The binder covers a mixed surface of an anti-restriction nuclease from Caudoviricetes, where loops present a tyrosine and a phenylalanine among charged and polar side chains, many of them on neighbouring helices. The binder is a 64-residue miniprotein with three helices. No experiments stand behind this account: structures and binding outcomes alike are computed.

Target sequence: MFKDYPAQPGVSLDTIPAICLKTWDNIRVQRKIVCAANVFRLIDDEKIVIPASRHYSKIMGGLAKMLKEKGIIQTNIVAGDNQGFIDQFDDYHTREDAFIIAQHSGQPFDAERNGHNRELFSEGLY

Starting binder: MYRSREELLRAAERAMRAAKASGGDAEVERVFERFQAYAERHFPHDARLLERLRDIRFRVLQGD

The predicted pose of the binder on its target:
């Protein structure tokens, strides 16, 4: 028996994609997208996720440049699946997965401003 | 006036690189804001265009 925590009242979590759910033990919580994030690789090849209002916002770009100059990250230029989003659990999602999560959570989503039918852009959220 | 998104992006890159050379990071930001406003006005609902403008700004600011 699950303890379910949907993002909207009355939504059955059995009816939405599994990627929309964070599950542990008998608990299922529906994910919501919080903000954009870039993924960088540290010198030891571990990943670091840096959230920001948008991909390569002024703050994001400045931090990425500084980390590269200090020899902390391998490169400050990332694209594709390394320009994604985080949810309320700090879990990282690609644009495609974040698009699905945002469409099911009931959070404000502007499909016209997003301008893509499978990938999330921060403009779709705000 | 730009007739296409690609024409806008090429112009934005040229202008931001010239701004970097003449007035540093602060001038790049002023130029970026002008192109962002133009893109939002003339190519509304095009999030990828705005993302590409931010990518260009980042590359110019880092000295690429």
């Amino acid at each position: 028996m699950f303890k379910d925590y949907p993002a909207q009242p009355g939504v059955s979590l059995d009816t939405i994609p599994a990627i929309c759910l964070k599950t542990w033990d008998n608990i299922r919580v529906q994910r919501k997208i919080v903000c954009a994030a870039n993924v960088f690789r540290l010198i030891d090849d571990e990943k670091i996720v840096i959230p920001a209002s948008r991909h390569y916002s002024k703050i994001m770009g400045g931090l990425a440049k500084m980390l590269k100059e200090k020899g902390i990250i391998q490169t400050n230029i990332v694209a594709g699946d390394n320009q994604g989003f985080i949810d309320q659990f700090d879990d990282y999602h690609t644009r495609e997965d974040a698009f699905i999560i945002a469409q099911h959570s009931g959070q404000p989503f502007d499909a016209e401003r997003n301008g893509h039918n499978r990938e999330l852009f921060s403009e779709g959220l705000y | 006036m730009y007739r296409s998104r690609e024409e806008l992006l090429r112009a934005a890159e040229r202008a931001m690189r010239a701004a970097k050379a003449s007035g540093g990071d602060a001038e790049v930001e002023r130029v970026f804001e002008r192109f962002q406003a133009y893109a939002e006005r003339h190519f509304p609902h095009d999030a990828r265009l705005l993302e590409r403008l931010r990518d260009i700004r980042f590359r110019v600011l880092q000295g690429d």

The starting design meets this surface mainly through its third helix, which runs from the target's Phe121 and Glu123, past its Tyr56, to its Lys65 and Asn76. All mutations are in the binder, and each mutant is made from, and compared with, the best design so far.

Problem: Label the mutant with His45 to Thr, Phe58 to Tyr and Leu61 to His as a predicted gain, loss or neutral change in binding.

Solution: A large loss, so the starting design stays. His45 originally rests on target Glu112, Phe58 lies against target Tyr56, Gly61 and Asn76, and Leu61 grazes target Lys65. The added hydroxyl may fit poorly at position 58, but the mutant has no reliable placement from which to read new contacts.

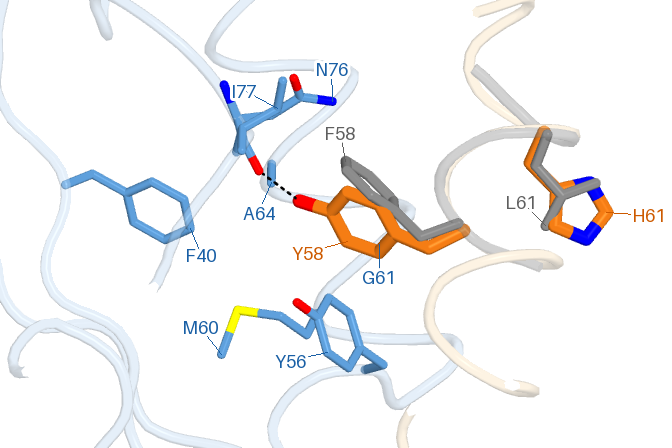
Phe58 to Tyr and Leu61 to His, with old side chains gray, new ones orange, and target residues including Tyr56, Gly61 and Asn76 blue. In every panel, a dashed line is a polar contact in that particular model; the description keeps to bonds found in a majority of the models.

Problem: Do Leu50 to Glu and Asp55 to Asn make this a weaker predicted binder?

Solution: Yes, much weaker, and both are dropped. Leu50 sits against target Glu123, while Asp55 only brushes target Tyr56 and Gln83. The new contacts are uncertain, though a carboxylate at position 50 could repel that glutamate.

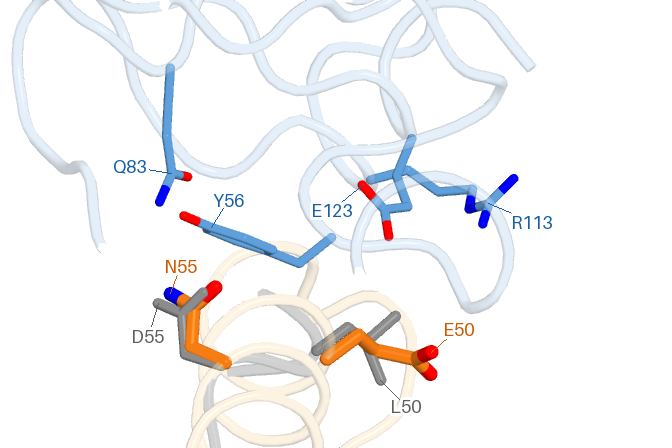
Leu50 to Glu and Asp55 to Asn, with target Tyr56, Gln83 and Glu123.

Problem: Might you tell me whether His45 to Phe, Ala47 to Gly and Arg57 to Leu weaken predicted binding?

Solution: Yes, greatly, and no dependable complex emerges. Leucine cannot make the side-chain hydrogen bond that Arg57 gives to the backbone of target Tyr56. Glycine removes the methyl group lying on target Phe121 and Glu123 and may loosen the helix.

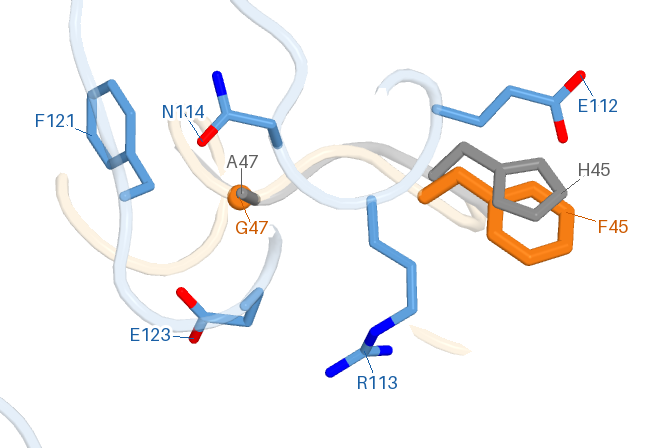
Ala47 to Gly and His45 to Phe, with target Glu112, Phe121 and Glu123.

Problem: Do Leu50 to Arg and Arg54 to Trp render the design less effective at binding in the model?

Solution: Yes, far less effective, with its position unresolved. Binder Arg54 normally forms a salt bridge with target Glu123 and a hydrogen bond to the backbone of target His55, despite lying near the target's own Arg54. Tryptophan cannot form that bridge, and arginine at position 50 apparently does not compensate.

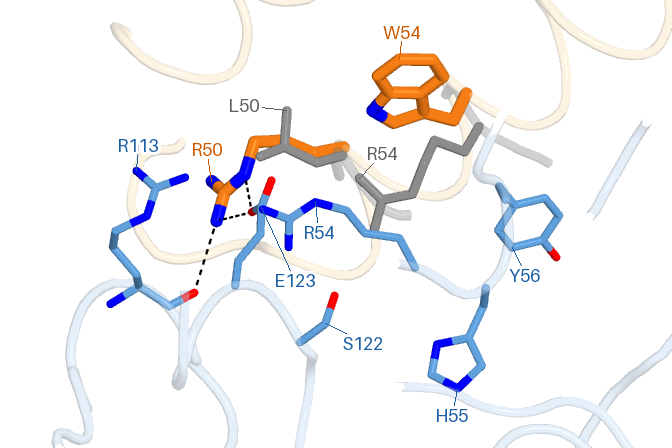
Arg54 to Trp and Leu50 to Arg, with target Arg54, His55 and Glu123.

Problem: Is the computed effect of His45 to Leu, Glu51 to Ile and Leu61 to Phe a gain, a loss or neutral?

Solution: A large loss. Glu51 pairs with target Arg95 and leans on target Phe121. Isoleucine might suit the aromatic ring but gives up the charge pairing, a plausible cost, although the mutant's contacts cannot be established.

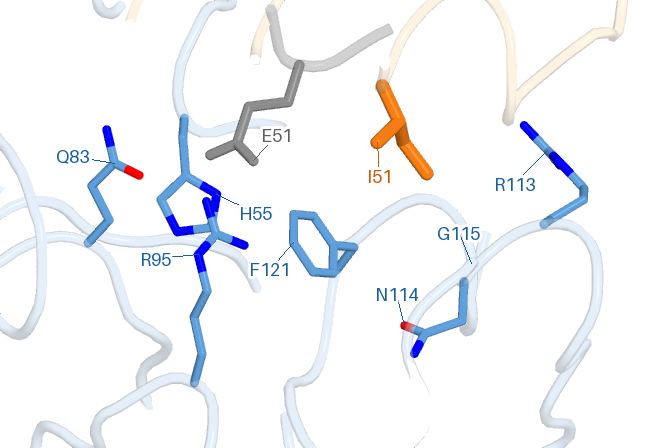
Glu51 to Ile, with target Arg95 and Phe121.

Problem: Do His45 to Phe, Ala47 to Val and Asp55 to Leu make the modelled binder weaker?

Solution: Yes, much weaker, with no convincing fit. Ala47 sits against target Phe121 and Glu123, where branched valine may be awkward for both packing and helix formation. The change from histidine beside target Glu112 could also matter.

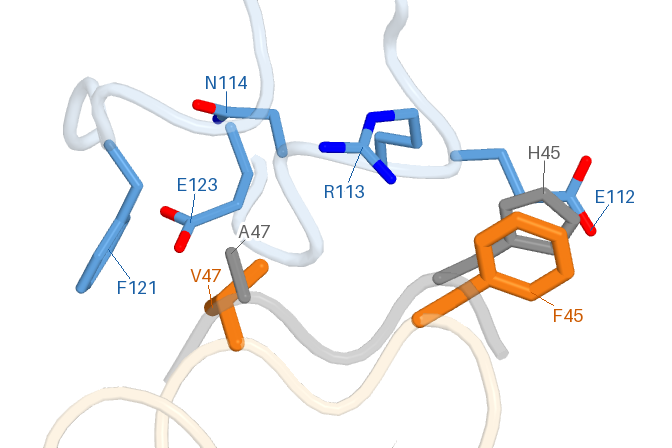
Ala47 to Val and His45 to Phe, with target Glu112, Phe121 and Glu123.

Problem: Could you tell me whether Asp46 to Ser, Ala47 to Ile and Arg54 to Pro are expected to weaken binding?

Solution: Yes, severely, leaving the binding geometry uncertain. Asp46 has no lasting target contact to lose. Proline at position 54, however, removes the arginine's links to target His55 and Glu123 and, in the middle of a helix, probably distorts the backbone.

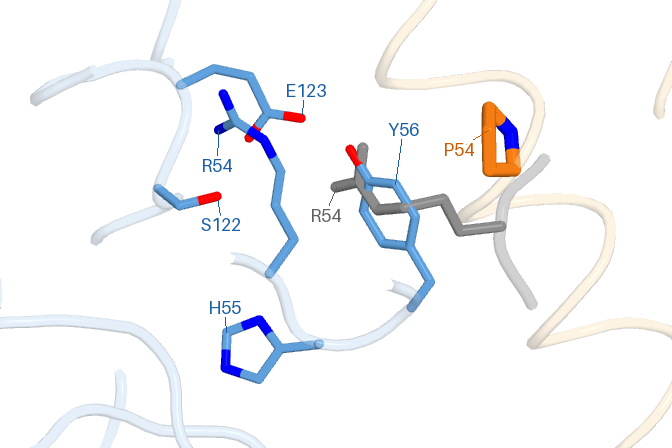
Arg54 to Pro, with target His55, Tyr56 and Glu123.

Problem: Do Arg54 to Leu and Gln62 to Tyr render predicted binding less effective?

Solution: Yes, far less effective. Gln62 lies along target Lys65 and hydrogen bonds to target Asn76, an arrangement that bulky tyrosine may not reproduce. Leucine has no charge to offer target Glu123. Neither replacement can be placed with confidence.

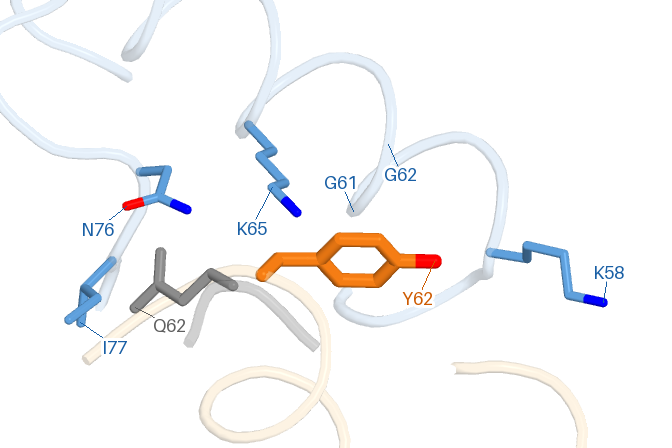
Gln62 to Tyr, with target Lys65, Asn76 and Ile77.

Problem: Label Glu51 to Ser with Phe58 to Leu as gain, loss or neutral for predicted binding.

Solution: A large loss, without a trustworthy docking arrangement. Serine cannot keep the salt bridge to target Arg95, and leucine lacks the flat ring that meets target Tyr56 and Gly61. Either mutation could be responsible.

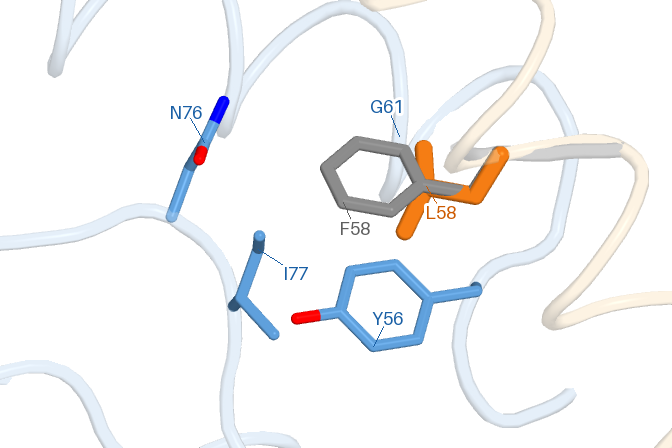
Phe58 to Leu, laid onto the earlier design's pose, with target Tyr56, Gly61 and Asn76.

Problem: Do Glu40 to Asp and Arg54 to Glu make this a weaker binder by prediction?

Solution: Yes, much weaker, and its contacts are undetermined. Glu40, on the second helix, only skims target Arg113, so the charge reversal is the likelier cause. It might ease repulsion from target Arg54, but it would set an acid against target Glu123.

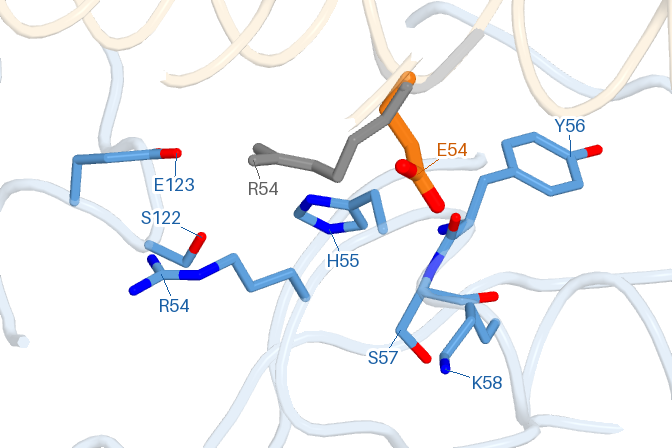
Arg54 to Glu, overlaid on the earlier design's pose, with target Arg54, His55 and Glu123.

Problem: I wonder whether Arg57 to Asp and Phe58 to Leu weaken computed binding. Do they?

Solution: Yes, greatly, and the mutant finds no clear seat. Both original residues engage target Tyr56, arginine through a backbone hydrogen bond and phenylalanine through packing. Aspartate cannot donate that bond, and leucine probably covers less surface.

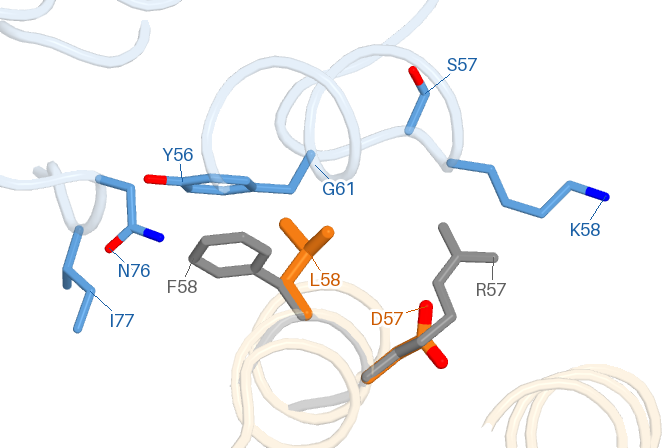
Phe58 to Leu and Arg57 to Asp, laid onto the earlier design's pose, with target Tyr56, Lys58 and Gly61.

Problem: Do Ala47 to Ile, Arg54 to Glu and Phe58 to Trp render the modelled binder less effective?

Solution: Yes, far less effective. Two packing side chains grow, one by target Phe121 and one by target Tyr56, while the partner of target Glu123 reverses charge. With no credible complex, crowding and repulsion cannot be told apart.

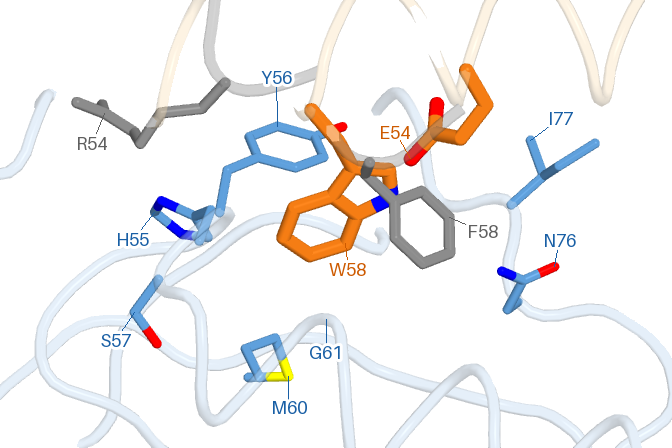
Phe58 to Trp and Arg54 to Glu, with target His55, Tyr56 and Asn76.

Problem: Are Glu29 to Asp, Ala47 to Ile and Arg54 to Glu together a predicted gain, loss or neutral change?

Solution: A large loss, with the interface undefined. Glu29 reaches from the second helix to target Lys58, and aspartate may fall short. Every mutant carrying Arg54 to Glu fares badly, which suggests the arginine matters, though it is never changed alone.

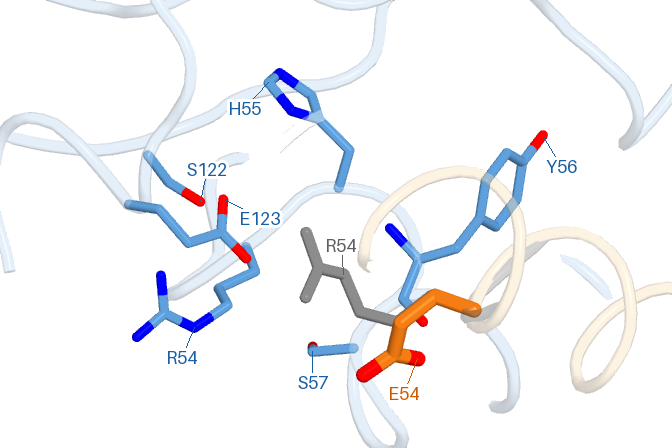
Arg54 to Glu, superposed on the earlier design's pose, with target His55, Tyr56 and Glu123.

Problem: Do Arg54 to Ser, Phe58 to Met and Gln62 to Asp make expected binding weaker?

Solution: Yes, much weaker. The original residues span the site from target Glu123 to target Asn76. No replacement contacts can be trusted, but serine is short and uncharged, methionine has no ring, and aspartate lacks the amide, so several interactions may go at once.

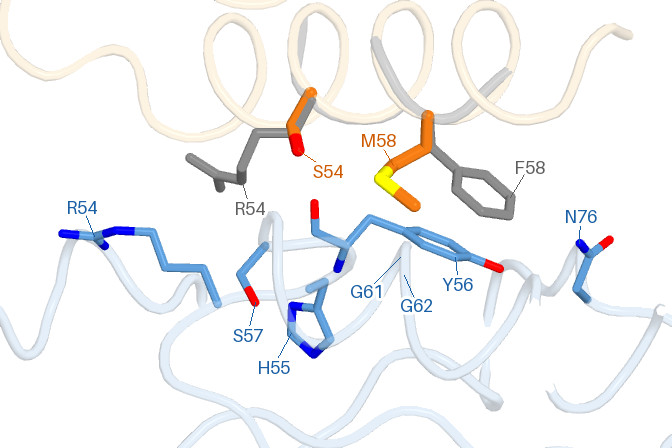
Phe58 to Met and Arg54 to Ser, laid onto the earlier design's pose, with target His55, Tyr56 and Gly61.

Problem: Might you tell me whether His45 to Leu, Asp46 to Glu and Ala47 to Leu weaken predicted binding?

Solution: Yes, greatly, so the starting design remains the best so far. Leucines replace a polar ring beside target Glu112 and a small methyl group against target Phe121 and Glu123. They may be too greasy or bulky for this corner, though where they would sit is unclear.

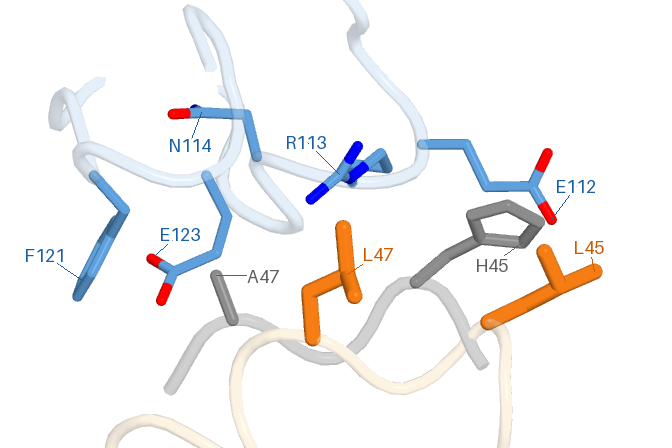
Ala47 to Leu and His45 to Leu, with target Glu112, Phe121 and Glu123.

Problem: Do Ser4 to Thr and Ala47 to Pro render the design less effective at binding in the model?

Solution: No, more effective, and this becomes the best design so far. Position 4 makes no persistent target contact before or after. Pro47 keeps alanine's contacts with target Phe121 and Glu123 and adds target Arg113, Asn114 and Gly115. Proline is well tolerated at the start of a helix, and its compact ring may fill this corner while steadying the backbone. It is the likelier contributor, although the mutations are not tested separately.

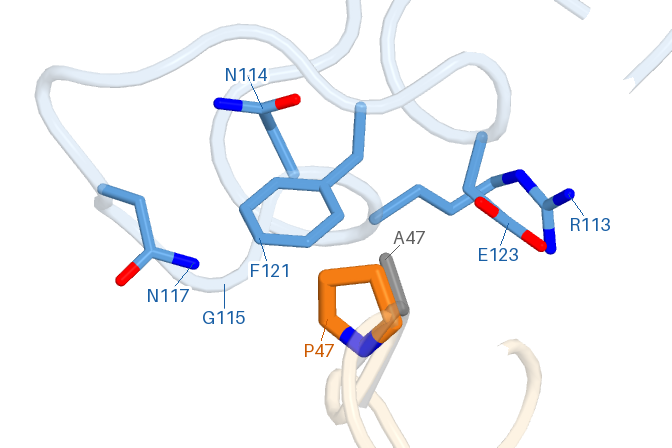
Ala47 to Pro, with target Arg113, Asn114, Gly115, Phe121 and Glu123.

Problem: Label Leu50 to Ala with Leu61 to Asn as a computed gain, loss or neutral change in binding.

Solution: A large loss, and neither is kept. Alanine scarcely reaches target Glu123, on which leucine rested, and binder Pro47 loses target Arg113 and Gly115. Some contacts appear: Asn61 makes a backbone hydrogen bond to target Lys65, binder Arg54 recovers its bond to the backbone of target His55, and binder Arg57 meets target Lys58. The lost packing may outweigh these additions.

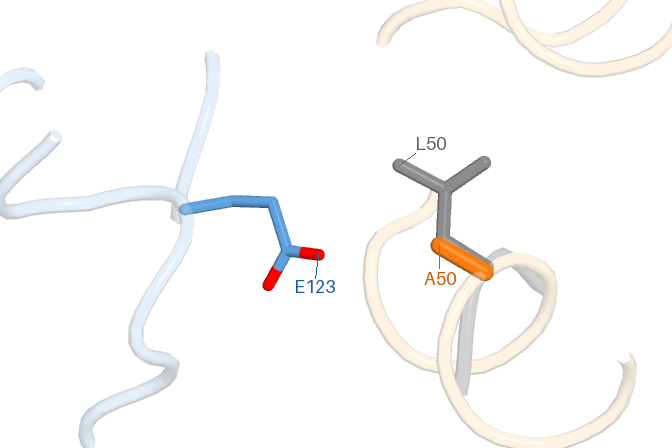
Leu50 to Ala, with target Glu123.

Problem: Do Glu33 to Asp, Asp55 to Met and Gln62 to Asn make this a weaker predicted binder?

Solution: No, a stronger one, and all three join Thr4 and Pro47 in the best design so far. Met55 settles against target Tyr56, which aspartate hardly reached, plausibly because a flexible nonpolar chain suits the ring. Asn62 retains the hydrogen bond to target Asn76 but leaves target Lys65, and position 33 still has no steady contact. Elsewhere, binder Phe58 reaches target Ile77, binder Leu61 adds a backbone hydrogen bond to target Lys65, and binder Arg54 regains its bond to the backbone of target His55. No single mutation can take the credit.

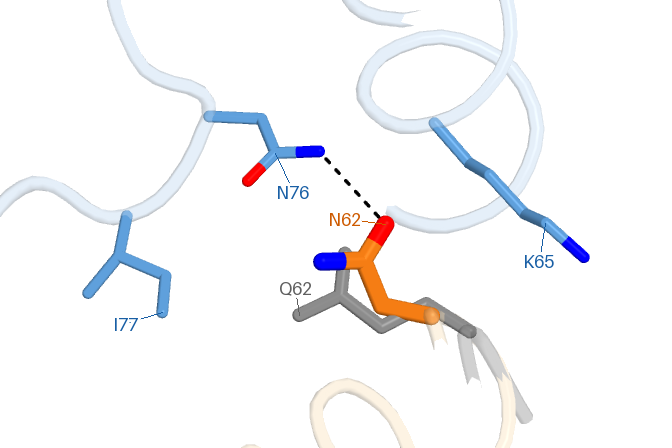
Gln62 to Asn, with target Lys65, Asn76 and Ile77.

Problem: Could you tell me whether Glu29 to Arg and Asp64 to Thr are expected to weaken binding?

Solution: Yes, severely, and both are discarded. Glu29 lies against target Lys58, so arginine could turn attraction into repulsion, whereas the terminal Asp64 only grazes target Ile77. The mutant's placement is too uncertain to confirm this.

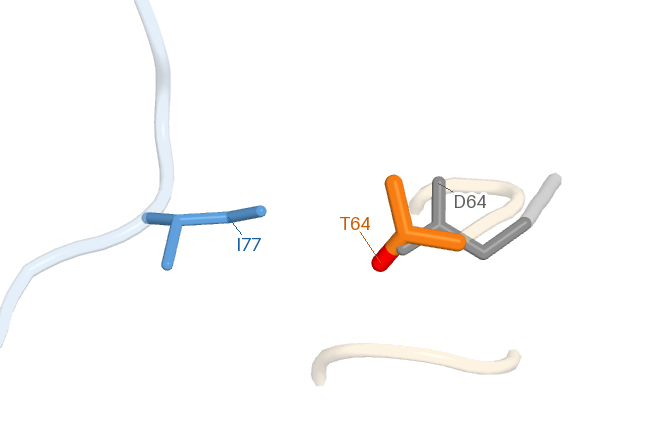
Asp64 to Thr, with target Ile77.

The best design overall carries Ser4 to Thr, Glu33 to Asp, Ala47 to Pro, Asp55 to Met and Gln62 to Asn. It is predicted to bind far better than the start, with a confidently modelled interface.

Final binder: MYRTREELLRAAERAMRAAKASGGDAEVERVFDRFQAYAERHFPHDPRLLERLRMIRFRVLNGD

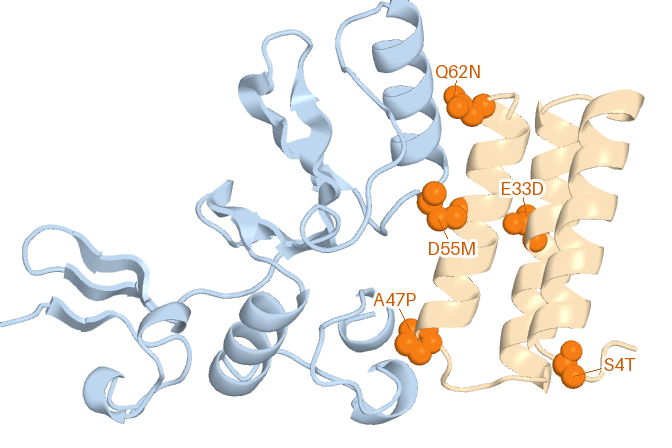
The whole final complex, with the target pale blue, the binder pale orange, and side chains that differ from the start as orange spheres.

Against this target, the predictions favor a third helix that combines close packing with matched charges. At its beginning they favor compact proline at 47, against target Asn114, Gly115, Phe121 and Glu123, and leucine at 50 to reach that same glutamate. Binder Arg48, Glu51 and Arg54 form salt bridges with target Glu119, Arg95 and Glu123, respectively. Around target Tyr56, the favored residues are nonpolar Met55, aromatic Phe58 and Arg57 as a hydrogen bond donor, followed by an amide at 62 for target Asn76. Outside this helix, binder His45 hydrogen bonds to target Glu112, and binder Glu29 complements target Lys58.

Because every mutant combines mutations, the cautions are inferences. The predictions disfavor removing or reversing the charges at binder positions 29, 51, 54 and 57, replacing His45, Leu50 or Phe58, putting glycine or a bulky branched residue at 47, and placing proline in the middle of the helix.